Researcher: The target is the NTP pyrophosphohydrolase MazG putative catalytic core domain-containing protein, from Archaea.

Target sequence: MPTFEEAKRKVAELVVAKGFGNTAREIPNKLLFAFVELGEAGDSWKKGKPRGETIEELIDVIFYVLDASRLIDPTANLDEVFEKKLAKNLTRPPRYGEAFREKLGSWSPRRRSRRLPRAPSSRPAGIRG

Starting nanobody, numbered sequentially along the chain: EVQLQASGGGLVQAGGSLRLSCAASGRTSSSGAMAWFRQAPGKEREFVTAIVWSPGYASYTDSVKGRFTISRDNAKNTVYLEMNSLKPEDTAVYYCATMTKKNFLGYLIPEGFDYWGQGTQVTVSS

Predicted structure:
């Protein structure tokens, strides 16, 4: 599985090999393309297109933001930045307390990345959200 | 299917201002970008500026930063280019273009744009 740094390097190699914009002057354009691709992903999802197509469009967003990050600060280690950001976000309290969650059932954002949908209103098991 | 109508060009003295418009009829997607390109006599068509329809983020080539402003009106399907502090070097035919293809070079070049307006002449006298 690639790290963010490995993915950033592979994108940089693609940019060089294909003659894409590769200087700091291109940073606004990389961000512009990221917005375009995110909009296409949203349209694909809204129109019910194959889910693989939406995922590919999100990967295109990731390509552009990785490349923009490289151009913004070539010395930044994106894996370290990610881990620091994650650690900071983990210190935030949950939006709802444990007692509230127990009344709604066993679902927890941190305990379960589900293979099944869990929206309370869509479950016939009697707890209505 | 998309038709682009550019207008607003003219003759102006150096230091003057012009406002270009590009109306996009037949646009069916809320995504994508519009761009202005320009072509001076004997030169290749070059990127000037682009704006994403949503959320309105814009980028500019270095030579026009601080002098040109691109904006869009989603309700009117229209993009505007405010050109201030015009220089003789800005003399060109200005073309608007729309980007709807997704498999591009990651580069704002003419090949990345699907539909083109006819162009409007901007002439800046010294």

Modeller: All structures and outcomes here are computed, with no experimental measurement behind them.

Researcher: Suppose the first step introduces L105V and G106A in the binder's CDR3. What happens to binding?

Modeller: Predicted binding stays put, so the starting design remains the current lead. V105 rests on target F20 as the leucine does, and A106, like the glycine, only grazes target F33 and Y64. Binder F104 gains contact with target L14, F63 and Y64, while binder Y107 leaves target G21. These modest changes in size seem tolerated.

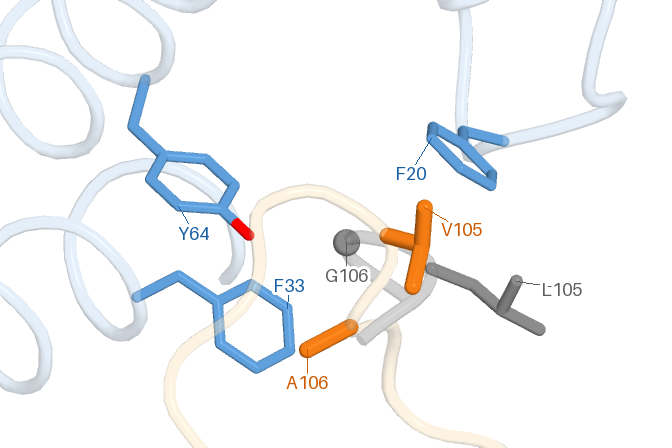
G106A and L105V near target F20, F33 and Y64, with old side chains gray, new ones orange and target residues blue. Throughout, dashed lines are the polar contacts of just the one model drawn; the text counts only contacts that most of the models share.

Researcher: Should the variant with A50P in CDR2 and K102R in CDR3 bind worse than the current lead?

Modeller: Yes, far worse in the prediction. Beforehand, binder A50 only brushes target L32, and binder K102 brushes target E37. The variant has no reliable placement on the target, and such faint contacts don't explain why. Proline might distort the strand supporting CDR2, but the swaps can't be separated.

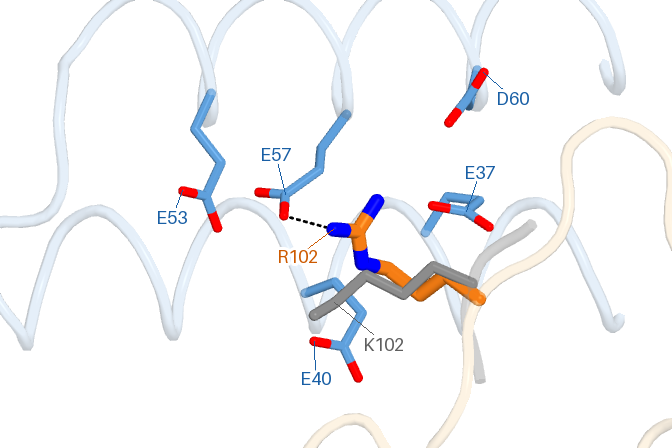
K102R with target E37, E40, E53, E57 and D60.

Researcher: Is S30Y in CDR1, together with S59G in CDR2, harmful or helpful?

Modeller: Very harmful, the prediction suggests. Binder S30 has no lasting target contact, whereas S59 lies against target P28 and hydrogen-bonds to N29. No dependable binding geometry emerges afterwards. Glycine lacks the hydroxyl for that bond, though the bulky new tyrosine could also be responsible.

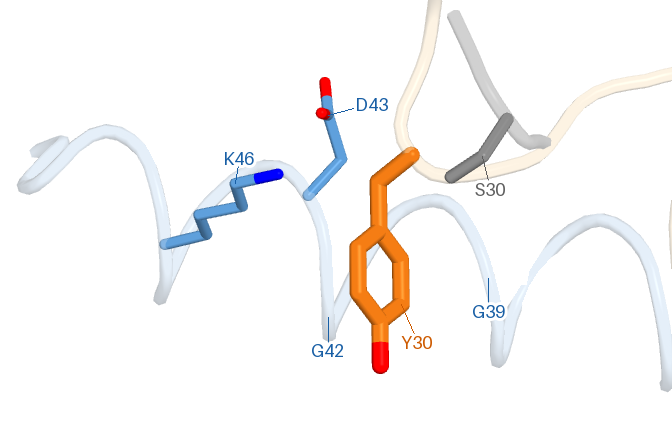
S30Y with target G39, G42, D43 and K46.

Researcher: If Y57A and S59V were made in CDR2, would binding suffer?

Modeller: Yes, predicted binding suffers. Binder Y57 spreads over target P28, L31, L32 and F35 and hydrogen-bonds to the P28 backbone; alanine keeps only F35. V59 touches P28 and L32 but gives up the bond to N29. Binder L108 also reaches target L32, but that apparently can't offset the lost ring and hydrogen bonds.

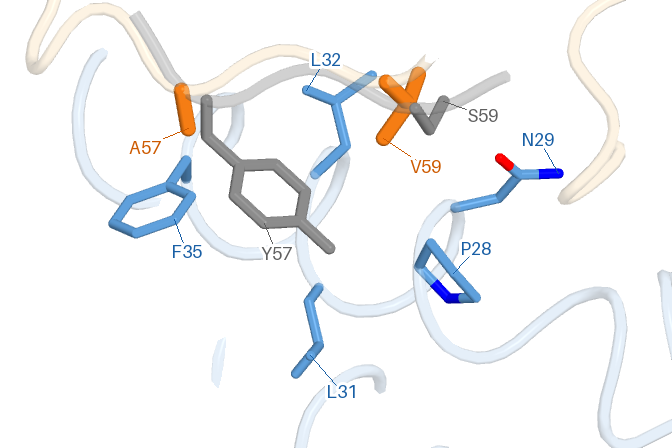
Y57A and S59V with target P28, N29, L31, L32 and F35.

Researcher: Pick the word for binding with S29G in CDR1 and Y57V: stronger or weaker?

Modeller: Much weaker, as modelled. Binder S29 merely skims target D43, while Y57 covers the hydrophobic patch from target P28 to F35. The variant finds no convincing position. I suspect valine is too short to replace the ring, although glycine may also loosen CDR1.

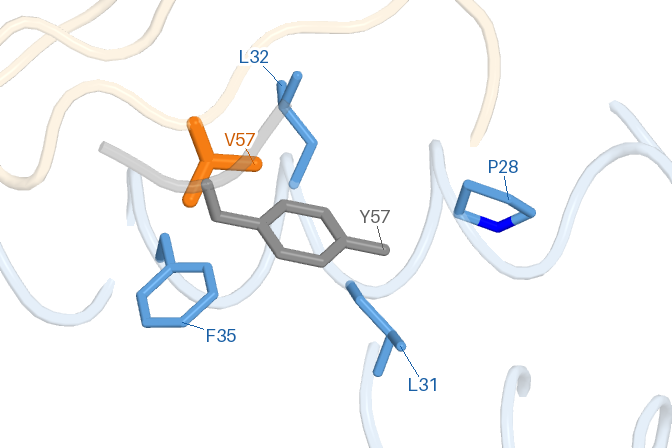
Y57V with target P28, L31, L32 and F35.

Researcher: Say the next step brings A50M and G106L. What does binding do?

Modeller: It is predicted to fall sharply. Binder A50 sits just beside target L32, and binder G106 lies near target F20, G21, K30, F33 and Y64. With both enlarged, the complex has no trustworthy arrangement. Either site may lack room, even though 106 accepts alanine.

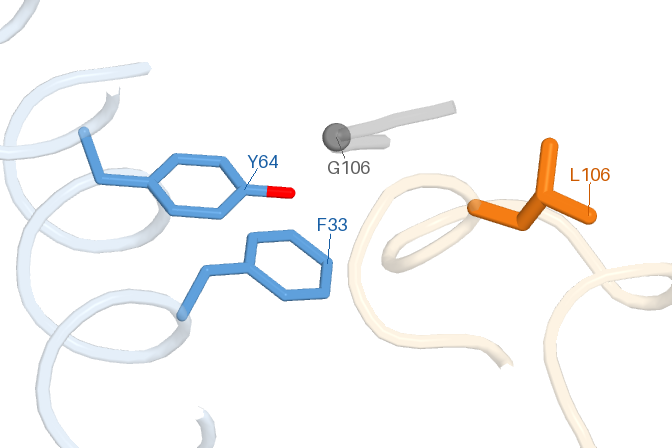
G106L near target F33 and Y64, with the variant laid onto the earlier design's pose.

Researcher: Would Y57R with G106L bind worse than the current lead?

Modeller: Yes, the prediction is far worse. How this variant would dock is unresolved. Arginine puts a charge where the tyrosine meets nonpolar target L31, L32 and F35, and leucine again may crowd position 106. Either could account for the result.

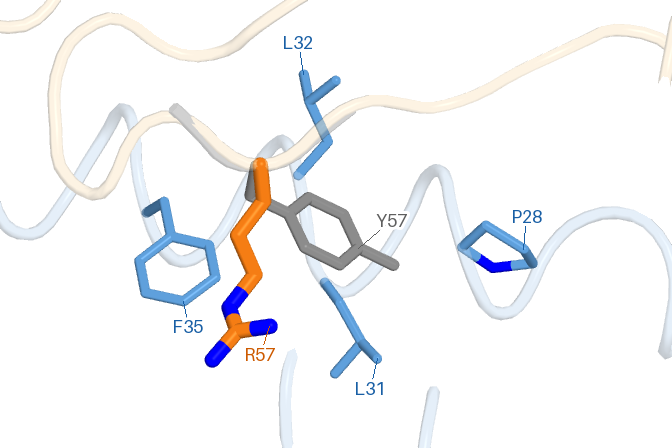
Y57R near target P28, L31, L32 and F35, with the variant laid onto the earlier design's pose.

Researcher: Do S31A in CDR1 and L108V in CDR3 harm or help?

Modeller: Neither, by the prediction, so the current lead stands. A31 touches target G39 and E40 but lacks the serine's hydrogen bond to E40. V108 keeps the leucine's contacts with target N29 and F33. The binder backbone at 105 and 106 gains hydrogen bonds to target Y64, while binder Y57 stops packing against P28. The E40 bond looks dispensable here, or else compensated.

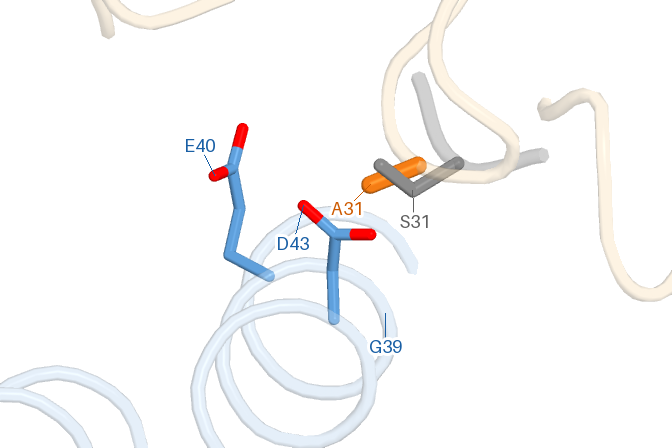
S31A with target G39, E40 and D43.

Researcher: Would binding suffer with S29N and Y57I?

Modeller: Yes, it is expected to suffer badly. Binder S29 has only its faint touch on target D43 to lose, and the variant settles into no credible complex. Isoleucine is hydrophobic but has neither tyrosine's flat ring nor its hydroxyl, so greasiness alone may not suffice at 57. S29N could contribute too.

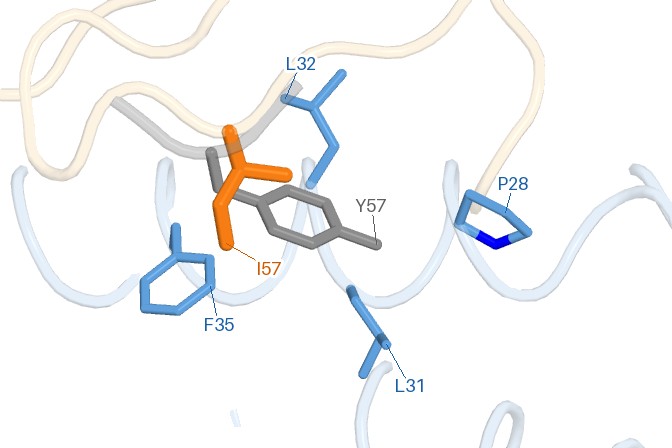
Y57I with target P28, L31, L32 and F35.

Researcher: With L105P and I109G, both in CDR3, is binding stronger or weaker?

Modeller: Stronger in the prediction, and this becomes the current lead. P105 keeps the contact with target F20, and position 109 has no regular target contact before or after. Binder F104 now nestles against target V11, L14 and V15, while binder Y107 leaves G21. A rigid proline and a flexible glycine may reshape the loop to seat that phenylalanine, but neither can be credited alone.

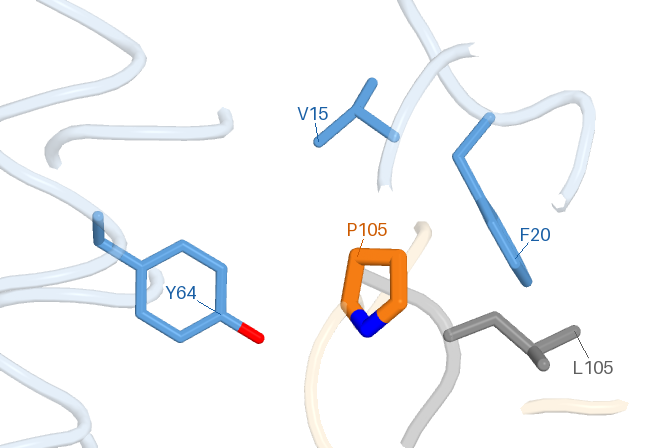
L105P with target V15, F20 and Y64.

Researcher: Now introduce Y57V and P105L on that design. What happens?

Modeller: Computed binding drops steeply. The contacts of binder Y57 around target L32 and of binder P105 with target F20 give way to an uncertain placement. Leucine at 105 works in the starting design, so losing the tyrosine is the likelier cause, though undoing the proline may add to it.

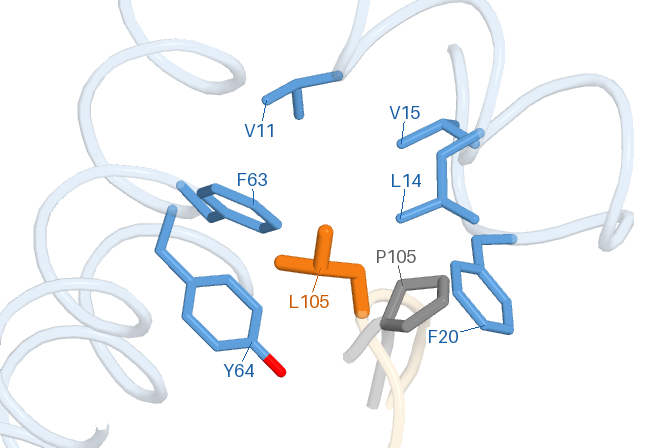
P105L with target V11, L14, V15, F20, F63 and Y64.

Researcher: Should S30A with S59R bind worse than the current lead?

Modeller: Yes, it is predicted to be worse. A30 loses the serine's slight touch on target D43. R59 keeps the hydrogen bond to target N29 and adds packing against P28 and L32, so the contacts don't explain the decline. A long, positive side chain may sit poorly near target R25, but that is conjecture.

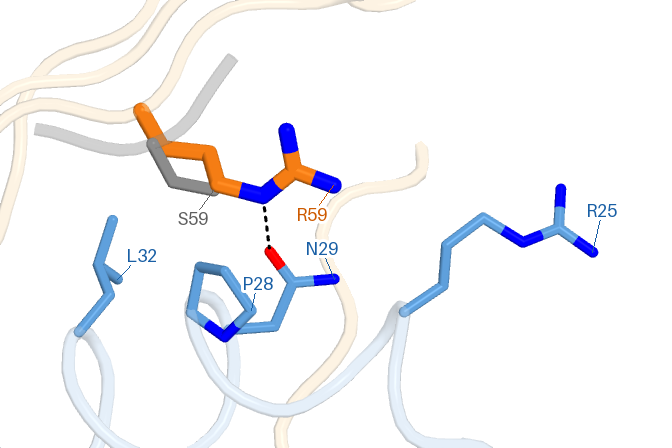
S59R with target R25, P28, N29 and L32.

Researcher: Are V52A and S59T, both in CDR2, harmful or helpful?

Modeller: Helpful, according to the prediction, and both carry forward in the current lead. A52 only skims target L32, F35 and V36, which the valine presses against. T59 keeps the N29 hydrogen bond and adds contact with P28 and L32, and binder L108 reaches L32 too. Threonine offers a hydroxyl and a methyl in a compact shape, which plausibly suits this spot, though the smaller residue at 52 may matter as well.

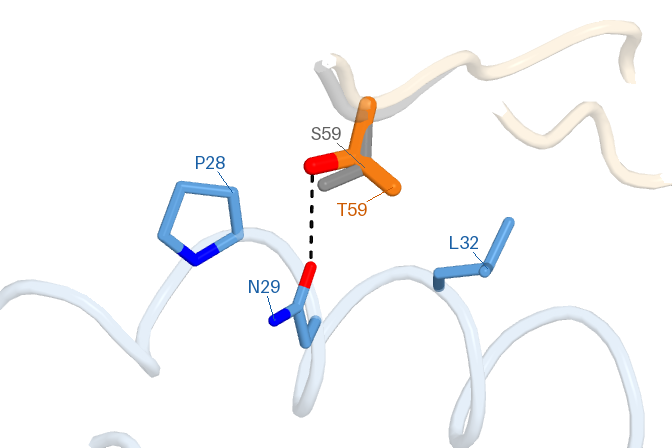
S59T with target P28, N29 and L32.

Researcher: If S31I and G32E were made in CDR1, would binding suffer?

Modeller: Yes, severely in the model. I31 loses the serine's contacts with target G39 and E40, hydrogen bond included. Binder G32 just grazes target V36 and E40, whereas E32 presses on E40, bringing its negative charge close to both E40 and D43. Binder Y57 also loses its bond to P28, and binder P105 leaves V15. Repulsion may be shifting the whole binder, although isoleucine could share the blame.

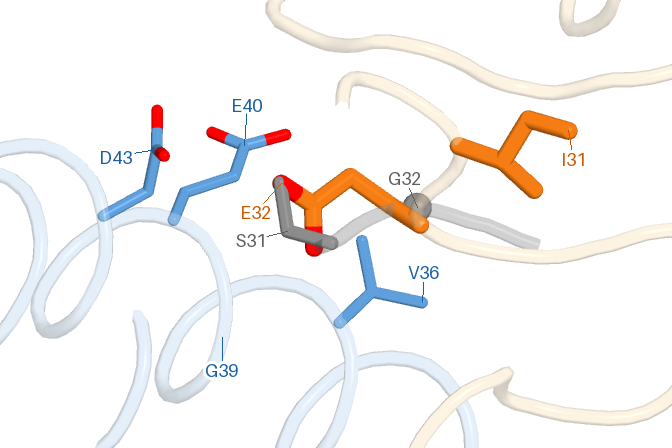
G32E and S31I with target V36, G39, E40 and D43.

Researcher: Stronger or weaker with T28E in CDR1 and Y57V?

Modeller: Predicted to be much weaker. Binder position 28 hardly meets target K47 with either residue. V57 retains only F35, losing P28, L31, L32 and the backbone hydrogen bond. Binder P105 also parts from target V15, and binder L108 from L32. The missing tyrosine again seems the main cause.

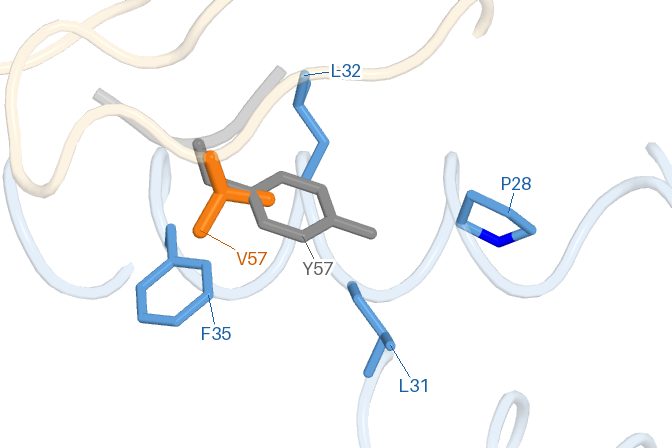
Y57V with target P28, L31, L32 and F35.

Researcher: What happens to binding with T59S and L108F?

Modeller: Modelled binding decreases, so neither swap is kept. S59 holds on to target P28 and N29 but loses L32. F108 meets the same target residues as the leucine: N29, L32 and F33. Binder A52 gains packing on L32 and binder K102 a salt bridge to E40, but Y57 loses its bond to P28. The missing methyl or the larger ring could be unsettling this region.

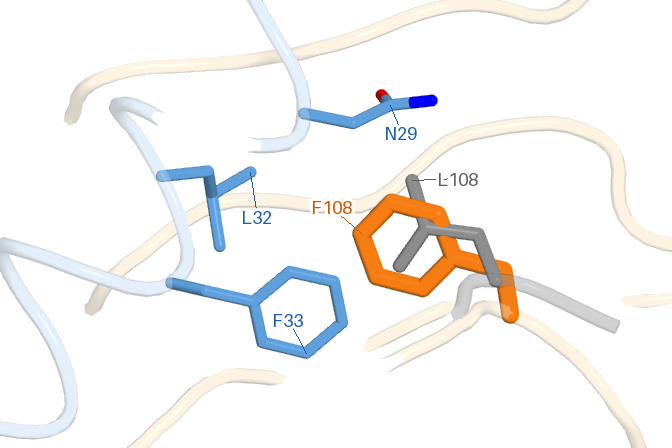
L108F with target N29, L32 and F33.

Researcher: Which design is best overall?

Modeller: The one carrying V52A, S59T, L105P and I109G. It is predicted to bind better than the start, with moderate confidence in its interface.

Final sequence: EVQLQASGGGLVQAGGSLRLSCAASGRTSSSGAMAWFRQAPGKEREFVTAIAWSPGYATYTDSVKGRFTISRDNAKNTVYLEMNSLKPEDTAVYYCATMTKKNFPGYLGPEGFDYWGQGTQVTVSS

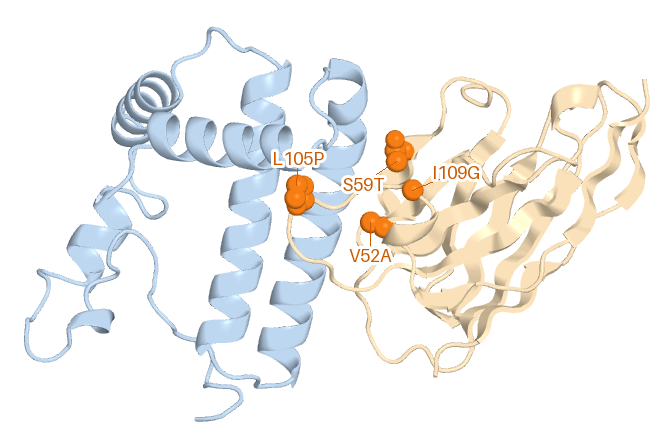
The whole final complex, with the target pale blue, the binder pale orange and side chains that differ from the start as orange spheres.

Researcher: So what does this target want from a binder?

Modeller: The predictions favor covering two hydrophobic areas. Around target P28, L31, L32, F33 and F35, they favor tyrosine at binder 57, a compact hydroxyl-bearing threonine at 59 to bond with N29, and an aliphatic residue at 108, supported by binder P55 and M99. At the other area, binder F104 lies against target V11, L14, V15, F63 and Y64, with P105 and Y107 on F20 and the G106 backbone bonded to Y64. Polar contacts complete the interface: binder S31 with target E40, binder D62 with target R25, and binder K101 with target E57 and D60.

They disfavor replacing Y57, enlarging 106 to leucine, putting glycine or arginine at 59 or phenylalanine at 108, and placing an acidic residue beside target E40 and D43. Every swap comes paired with another, so these preferences are inferences, with the Y57 pattern the best supported.